Reshaping a helical minibinder against an L,D-transpeptidase

Our target is the catalytic domain of an L,D-transpeptidase from Bacillota: MTIRVYKAQRALEAWRDGRCVLRAGVSLGPGAAEGRKLREGDLRTPEGGYFVCAKNASSKYYLSLGISYPNARDAREGFARGEITGEQLEAIISAEIGRRRPDWDTPLGGFVMIHGEHPGGRTGDWTAGCAALKNADMRALFEMAEIGDEVEILP

Our starting design is a 64-residue minibinder: RSEAEIIADMEDYVEEAAREYLSREQRRRLREELAADPEFLRRYASNPEAAQREIEELVRELAQ

Predicted complex (target, then binder):
Amino acid sequence: MTIRVYKAQRALEAWRDGRCVLRAGVSLGPGAAEGRKLREGDLRTPEGGYFVCAKNASSKYYLSLGISYPNARDAREGFARGEITGEQLEAIISAEIGRRRPDWDTPLGGFVMIHGEHPGGRTGDWTAGCAALKNADMRALFEMAEIGDEVEILP
Amino acid sequence: RSEAEIIADMEDYVEEAAREYLSREQRRRLREELAADPEFLRRYASNPEAAQREIEELVRELAQ
Repeated sequence: MTIRVYKAQRALEAWRDGRCVLRAGVSLGPGAAEGRKLREGDLRTPEGGYFVCAKNASSKYYLSLGISYPNARDAREGFARGEITGEQLEAIISAEIGRRRPDWDTPLGGFVMIHGEHPGGRTGDWTAGCAALKNADMRALFEMAEIGDEVEILP
Repeated sequence: RSEAEIIADMEDYVEEAAREYLSREQRRRLREELAADPEFLRRYASNPEAAQREIEELVRELAQ
């Protein structure tokens, strides 16, 4: 299955066998319109090709799917900016090749999720860069999603 | 569930609870301390909701 996030439209789609099987609105963070995520704390949502690397049924935000940010491109650019070490770069590239959860504890940040609603009922761009769905849509997505499913995040 | 799966779930919850309140370094230390505490992990495995409330209290205390 492929999950597609359209940042400008604030939309998420799930695609299976060439058919759109889910279409939902998303909330992002205040930095989403400024560009793709480059580092921890920028409140931006990543852009590019990722995969589902975690599924958590006991999330604070109902249910969550972990996204494999940073990917190899993110890491190469972060290294070129001097923000991560060569060892951190190689580990992130290795995780992408092996389709494993990358190191989320580098200056590039991590723990980027697709998840449900804020327990306090927040609306608008309330996340720190994660993609939040209404709980009904998050449940439908969570029931279909598997570790390794492709996630495409588009401007 | 394996211990690694319990740790990953717990670490994700710490980040969800703490991202708005704690620095990156504080969040990392909290994750490491809880991951190294086998009695806490056993409580997390048996009653995640209660253990998650413990995490939220720790975050509140650290944010002061």

The site is mostly loops. The binder's first helix lies along the target's Ser58 to Tyr61 stretch, Phe111, and the strand residues Asn56 and Met113. Its second helix faces the target's Glu40 and Asp105, and its fourth approaches Ser58.

All the structures and affinities here are computed predictions, with no measurement behind them. Each round makes a change to the best design so far, which we call the reference.

We begin with Glu16Asp in the first helix, and predicted affinity falls. The glutamate hydrogen-bonds to the target's Ser59 and Lys60 backbone, and rests against both residues and Tyr61. The aspartate variant cannot be placed reliably. Since the charge is unchanged, reach is probably what matters.

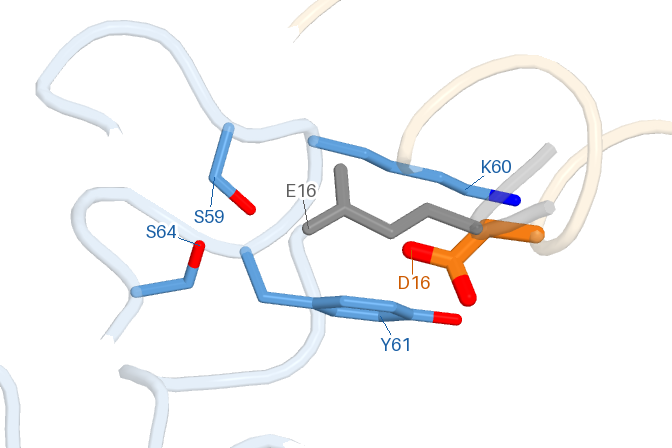
Glu16Asp beside the target's Ser59, Lys60 and Tyr61, with the old side chain gray, the new one orange and target residues blue. Dashes in these pictures mark polar contacts in a single prediction; the discussion ignores those that don't recur across predictions.

Next door, Glu15Phe also lowers predicted affinity. Glu15 lies against the target's Phe111, which might seem to welcome another ring, yet the modelled complex becomes uncertain.

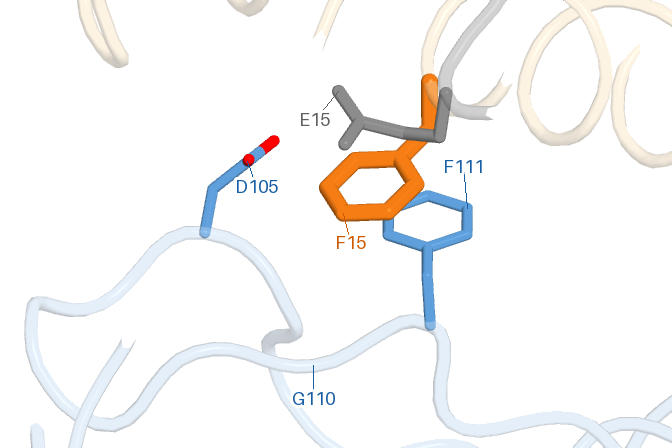
Glu15Phe near the target's Asp105, Gly110 and Phe111.

With Glu15Thr, predicted affinity falls again, and the binder's placement is just as doubtful. Neither a large nor a small neutral residue replaces the glutamate beside the target's Phe111, so its charge may count.

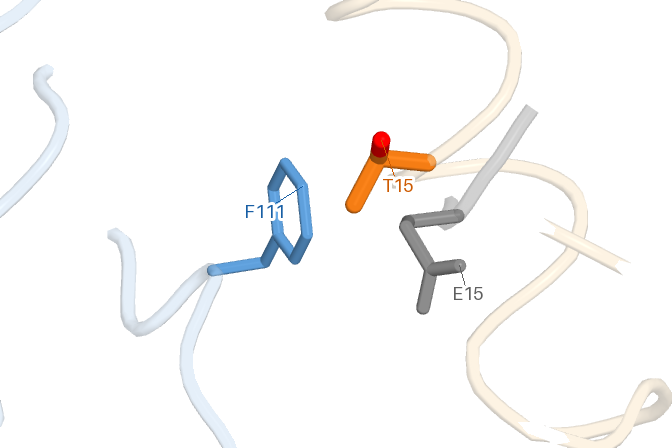
Glu15Thr and the target's Phe111.

Now take Asp9Ser, earlier in that helix. Predicted affinity rises sharply. The aspartate hydrogen-bonds to the target's Ser58, whereas the serine bonds to Asn56 through both side chain and backbone, and the binder's Asp12 gives up its own bond to Asn56. The benefit could come from the new bonds or from shedding a charge on an acidic helix face. This variant becomes the reference.

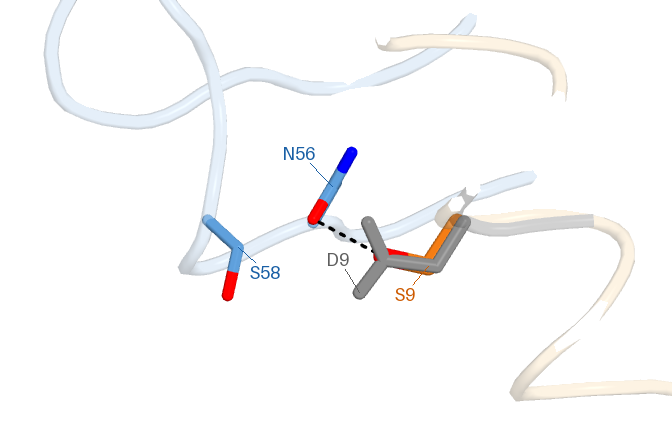
Asp9Ser with the target's Asn56 and Ser58.

Glu20Arg, in the loop after the first helix, brings predicted affinity down. Glu20 forms a salt bridge with the target's Arg122. The arginine finds hydrogen bonds to the backbone of the target's Trp126 and Thr127, but it puts a positive charge beside Arg122, and trading attraction for repulsion likely costs more than those bonds return.

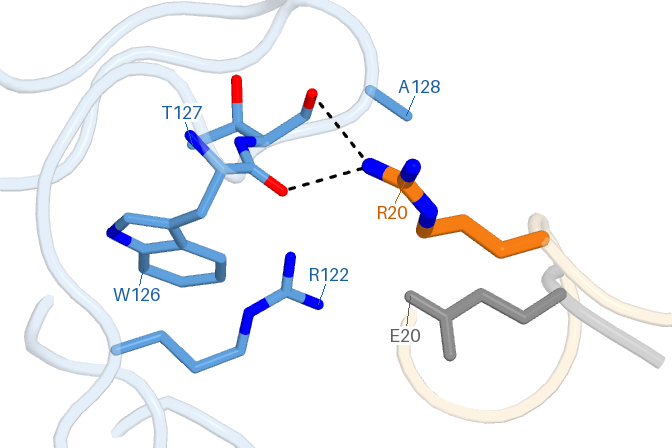
Glu20Arg near the target's Arg122, Trp126 and Thr127.

For Ala17Arg, back in the first helix, predicted affinity drops steeply. The alanine only grazes the target's Lys60, and the variant has no dependable binding arrangement. A long, positive side chain may be both crowded and repelled there.

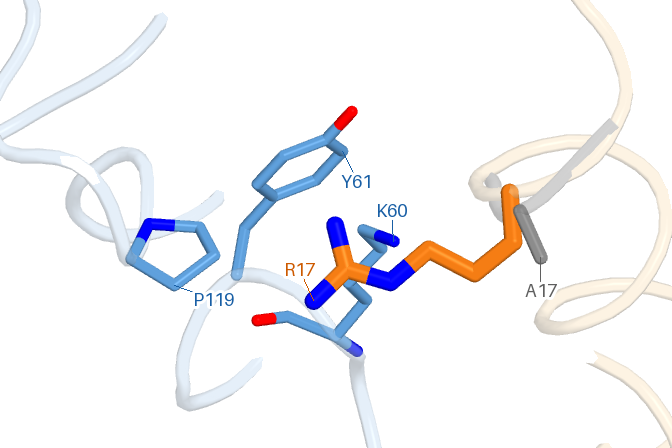
Ala17Arg, overlaid on the earlier design's pose, near the target's Lys60, Tyr61 and Pro119.

Glu16Asp returns, now alongside Ser9, and predicted affinity falls a long way. The aspartate still touches the target's Lys60 and Tyr61 but loses the hydrogen bonds to Ser59 and the Lys60 backbone. The binder's Asp12 gains bonds to the target's Asn56 and Ser64, while its Arg19 loses backbone bonds and its Glu20 loses the salt bridge. One missing methylene appears to unsettle the whole helix.

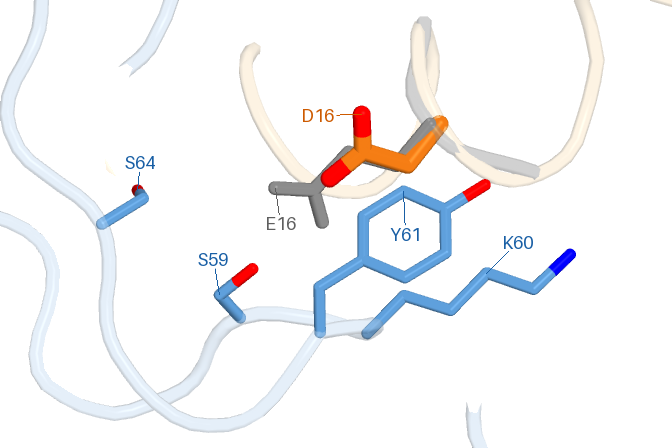
Glu16Asp with the target's Ser59, Lys60, Tyr61 and Ser64.

In the second helix, Arg27Gln causes a large fall in predicted affinity. Arg27 pairs with the target's Glu40, and a shorter, neutral glutamine cannot form that salt bridge. The variant's position is unclear, which suggests the pair helps anchor this helix.

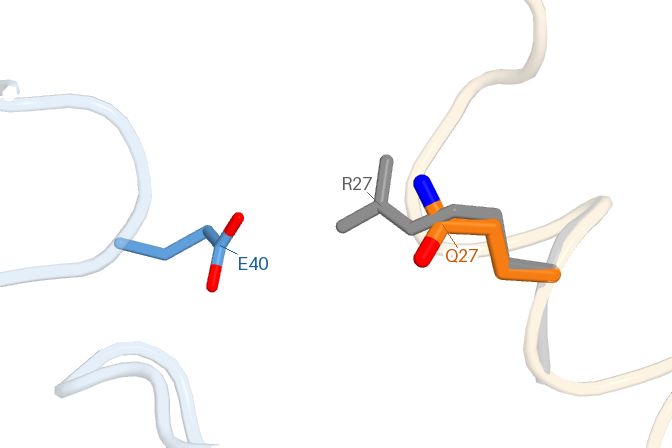
Arg27Gln, overlaid on the earlier design's pose, with the target's Glu40.

A turn further along, predicted affinity falls with Arg31Tyr. The arginine makes a salt bridge to the target's Asp105 and leans on Phe111, while the tyrosine holds no lasting contact. The binder's Glu15 also ends up near the target's Glu40, acid against acid, so Arg31 may help balance charge here.

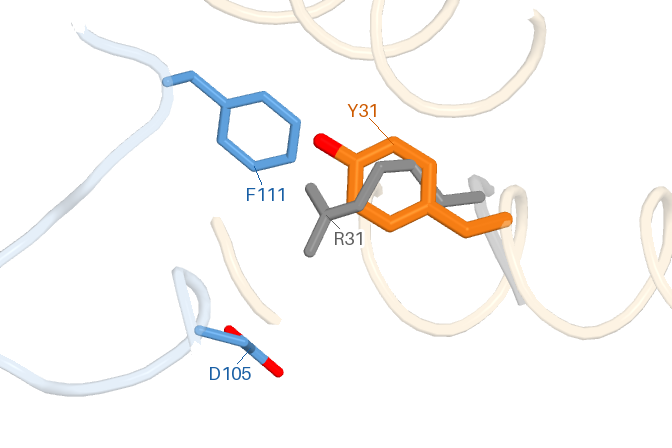
Arg31Tyr near the target's Asp105 and Phe111.

Tyr13Ala, in the first helix, sends predicted affinity far down. The tyrosine ring covers the target's Ser59 and Lys60, and with only a methyl group left, no trustworthy complex emerges. The ring presumably supplies packing that this loop needs.

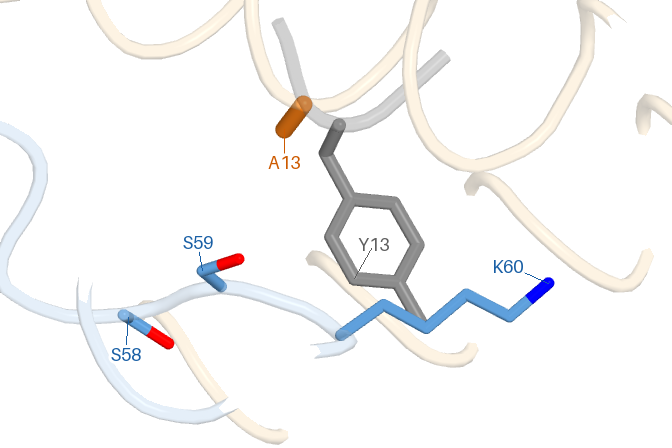
Tyr13Ala beside the target's Ser58, Ser59 and Lys60.

Over in the fourth helix, Gln52Tyr lowers predicted affinity. Glutamine hydrogen-bonds to the backbone of the target's Ser58, and tyrosine both bonds to that serine and presses against it. Meanwhile the target's Asn56 swaps a hydrogen bond with the binder's Ser9 for one with Asp12. The ring may nudge the first helix, though the contacts offer no clear explanation.

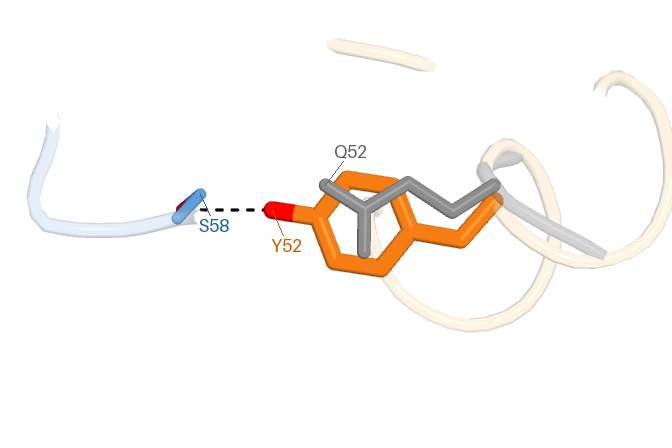
Gln52Tyr and the target's Ser58.

What about Arg19Val, near the end of the first helix? Predicted affinity falls. In this reference, the arginine bonds to the backbone of the target's Gly110 and Phe111 and lies against Phe111 and Ala128. Valine, short and without a side-chain donor, keeps none of this. The salt bridge from the binder's Glu56 to the target's Lys60 disappears too.

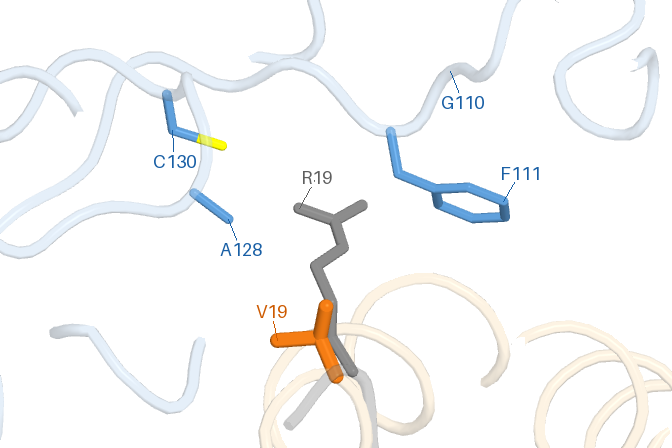
Arg19Val near the target's Gly110, Phe111 and Ala128.

With Glu15Met comes a steep fall in predicted affinity. Methionine offers a flexible chain of similar length to lay against the target's Phe111, yet the binder has no well-defined placement. Shape alone seems not to explain the preference for glutamate.

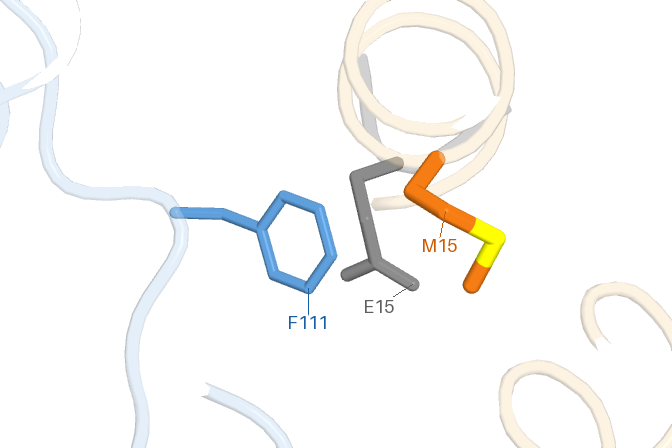
Glu15Met, overlaid on the earlier design's pose, with the target's Phe111.

Asp12Glu lengthens an acid in the first helix, and predicted affinity rises. In the reference, Asp12 only rests on the target's Met113. Glutamate keeps that contact, packs against Asn56, and hydrogen-bonds to Asn56, Ser59 and Ser64. The binder's Glu11 also settles against the target's Phe111, although Arg19 loses its backbone bonds. The extra methylene seems to bring the carboxylate within reach of a polar cluster. We carry Glu12 forward with Ser9.

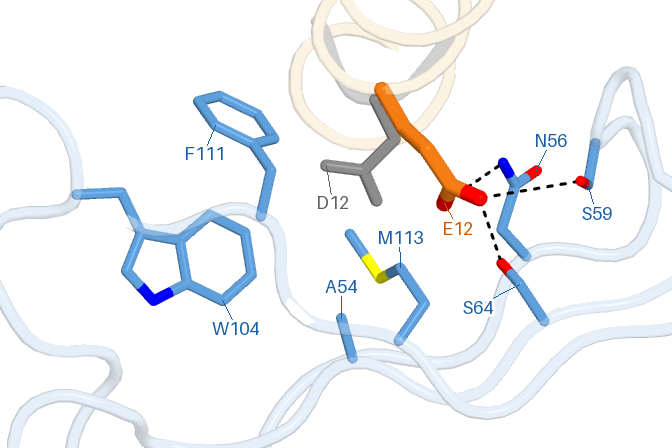
Asp12Glu among the target's Asn56, Ser59, Ser64 and Met113.

Ser9Arg leaves predicted affinity essentially level. Serine's hydrogen bond to the target's Asn56 gives way to packing on the same residue. Since such different side chains do equally well, the earlier gain may owe more to removing aspartate than to adding serine. The reference keeps Ser9.

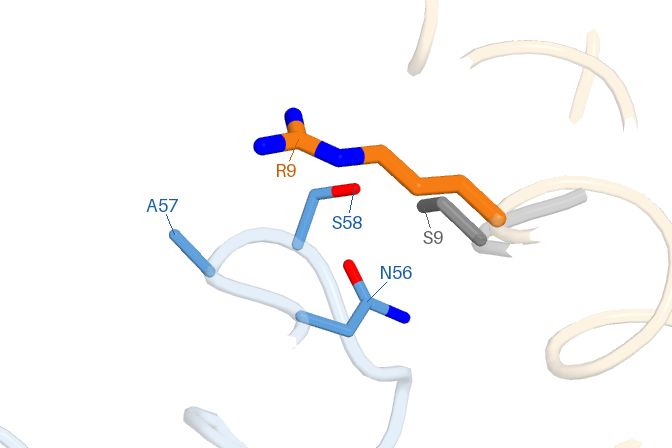
Ser9Arg with the target's Asn56, Ala57 and Ser58.

Predicted affinity rises with Pro48Val, in the fourth helix. Both proline and valine merely brush the target's Ser58, so the contacts do not account for the gain. Valine restores a backbone NH and may let the helix settle differently, but that is conjecture. Val48 joins the reference.

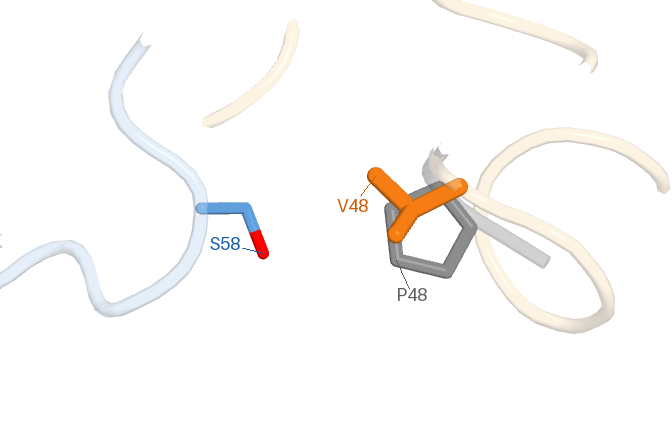
Pro48Val and the target's Ser58.

Arg31Leu makes predicted affinity fall. Leucine keeps neither the salt bridge to the target's Asp105 nor the contact with Phe111, and the binder's Glu15 again sits near the target's Glu40. The binder's Arg24 now pairs with Asp105, apparently without making up the loss. As with tyrosine, a neutral residue seems ill suited to this acidic patch.

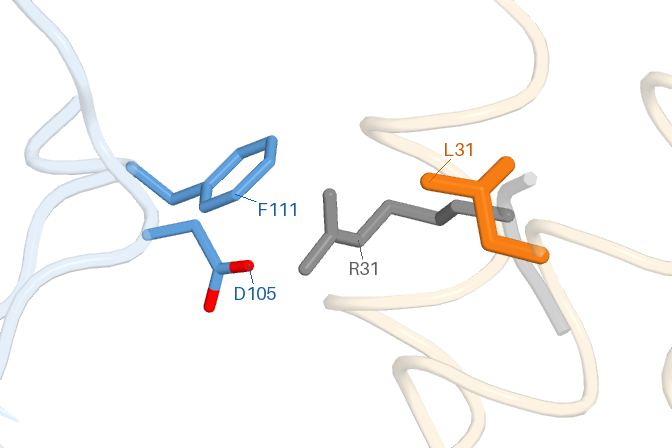
Arg31Leu near the target's Asp105 and Phe111.

Glu15Thr, made on this newer reference, produces a large drop in predicted affinity. Threonine still touches the target's Phe111, but the binder's Glu16 lets go of Ser59 and the Lys60 backbone and bonds to Tyr61 instead. The damage appears to travel to the neighbouring residue.

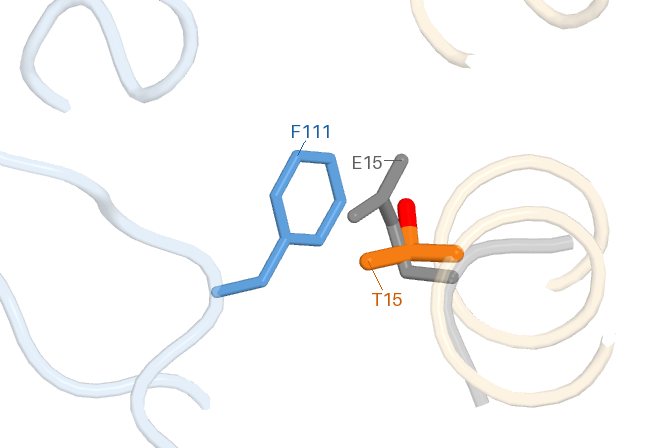
Glu15Thr beside the target's Phe111.

Glu15Arg reverses the charge, and predicted affinity falls heavily. Contact with the target's Phe111 survives, but the binder's Glu16 again trades its bond to Ser59 for one to Tyr61. The binder's Glu12 and Tyr13 also lose their packing on the target's Asn56 and Lys60, respectively. Glu15 may hold the helix in register, perhaps by pairing with the binder's own arginines, which none of its replacements could do.

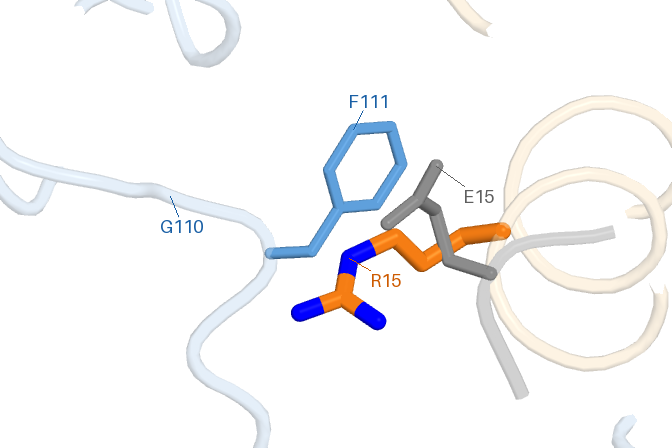
Glu15Arg near the target's Gly110 and Phe111.

The best design overall combines Asp9Ser, Asp12Glu and Pro48Val: RSEAEIIASMEEYVEEAAREYLSREQRRRLREELAADPEFLRRYASNVEAAQREIEELVRELAQ

Its predicted affinity is far above that of the start, and its interface is modelled with confidence.

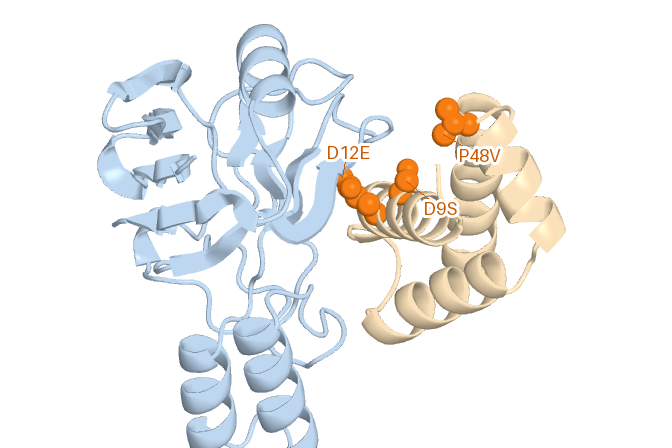
The final complex, with the target pale blue, the binder pale orange and side chains that differ from the start as orange spheres.

So what does this target want? On the binder's first helix, the predictions favor long acids: Glu12 to reach the target's Asn56 and Ser64, Glu16 to grip the Ser59 to Tyr61 loop, and Glu15 beside Phe111. They favor the ring of Tyr13 over the target's Lys60, a small residue at 17, and serine or arginine over aspartate at 9. Arginine beats valine at 19, though it holds no steady contact in the final design.

Around that core, the predictions favor matched charges. The binder's Arg27 and Arg31 meet the target's Glu40 and Asp105, while the binder's Glu11, Glu20 and Glu56 meet the target's Arg101, Arg122 and Lys60. In the fourth helix, valine is preferred to proline at 48, and glutamine to tyrosine at 52.

What they disfavor is shortening the acids at 12 and 16, replacing Glu15, stripping the ring from 13, putting arginine at 17 or 20, and swapping Arg27 or Arg31 for a neutral residue.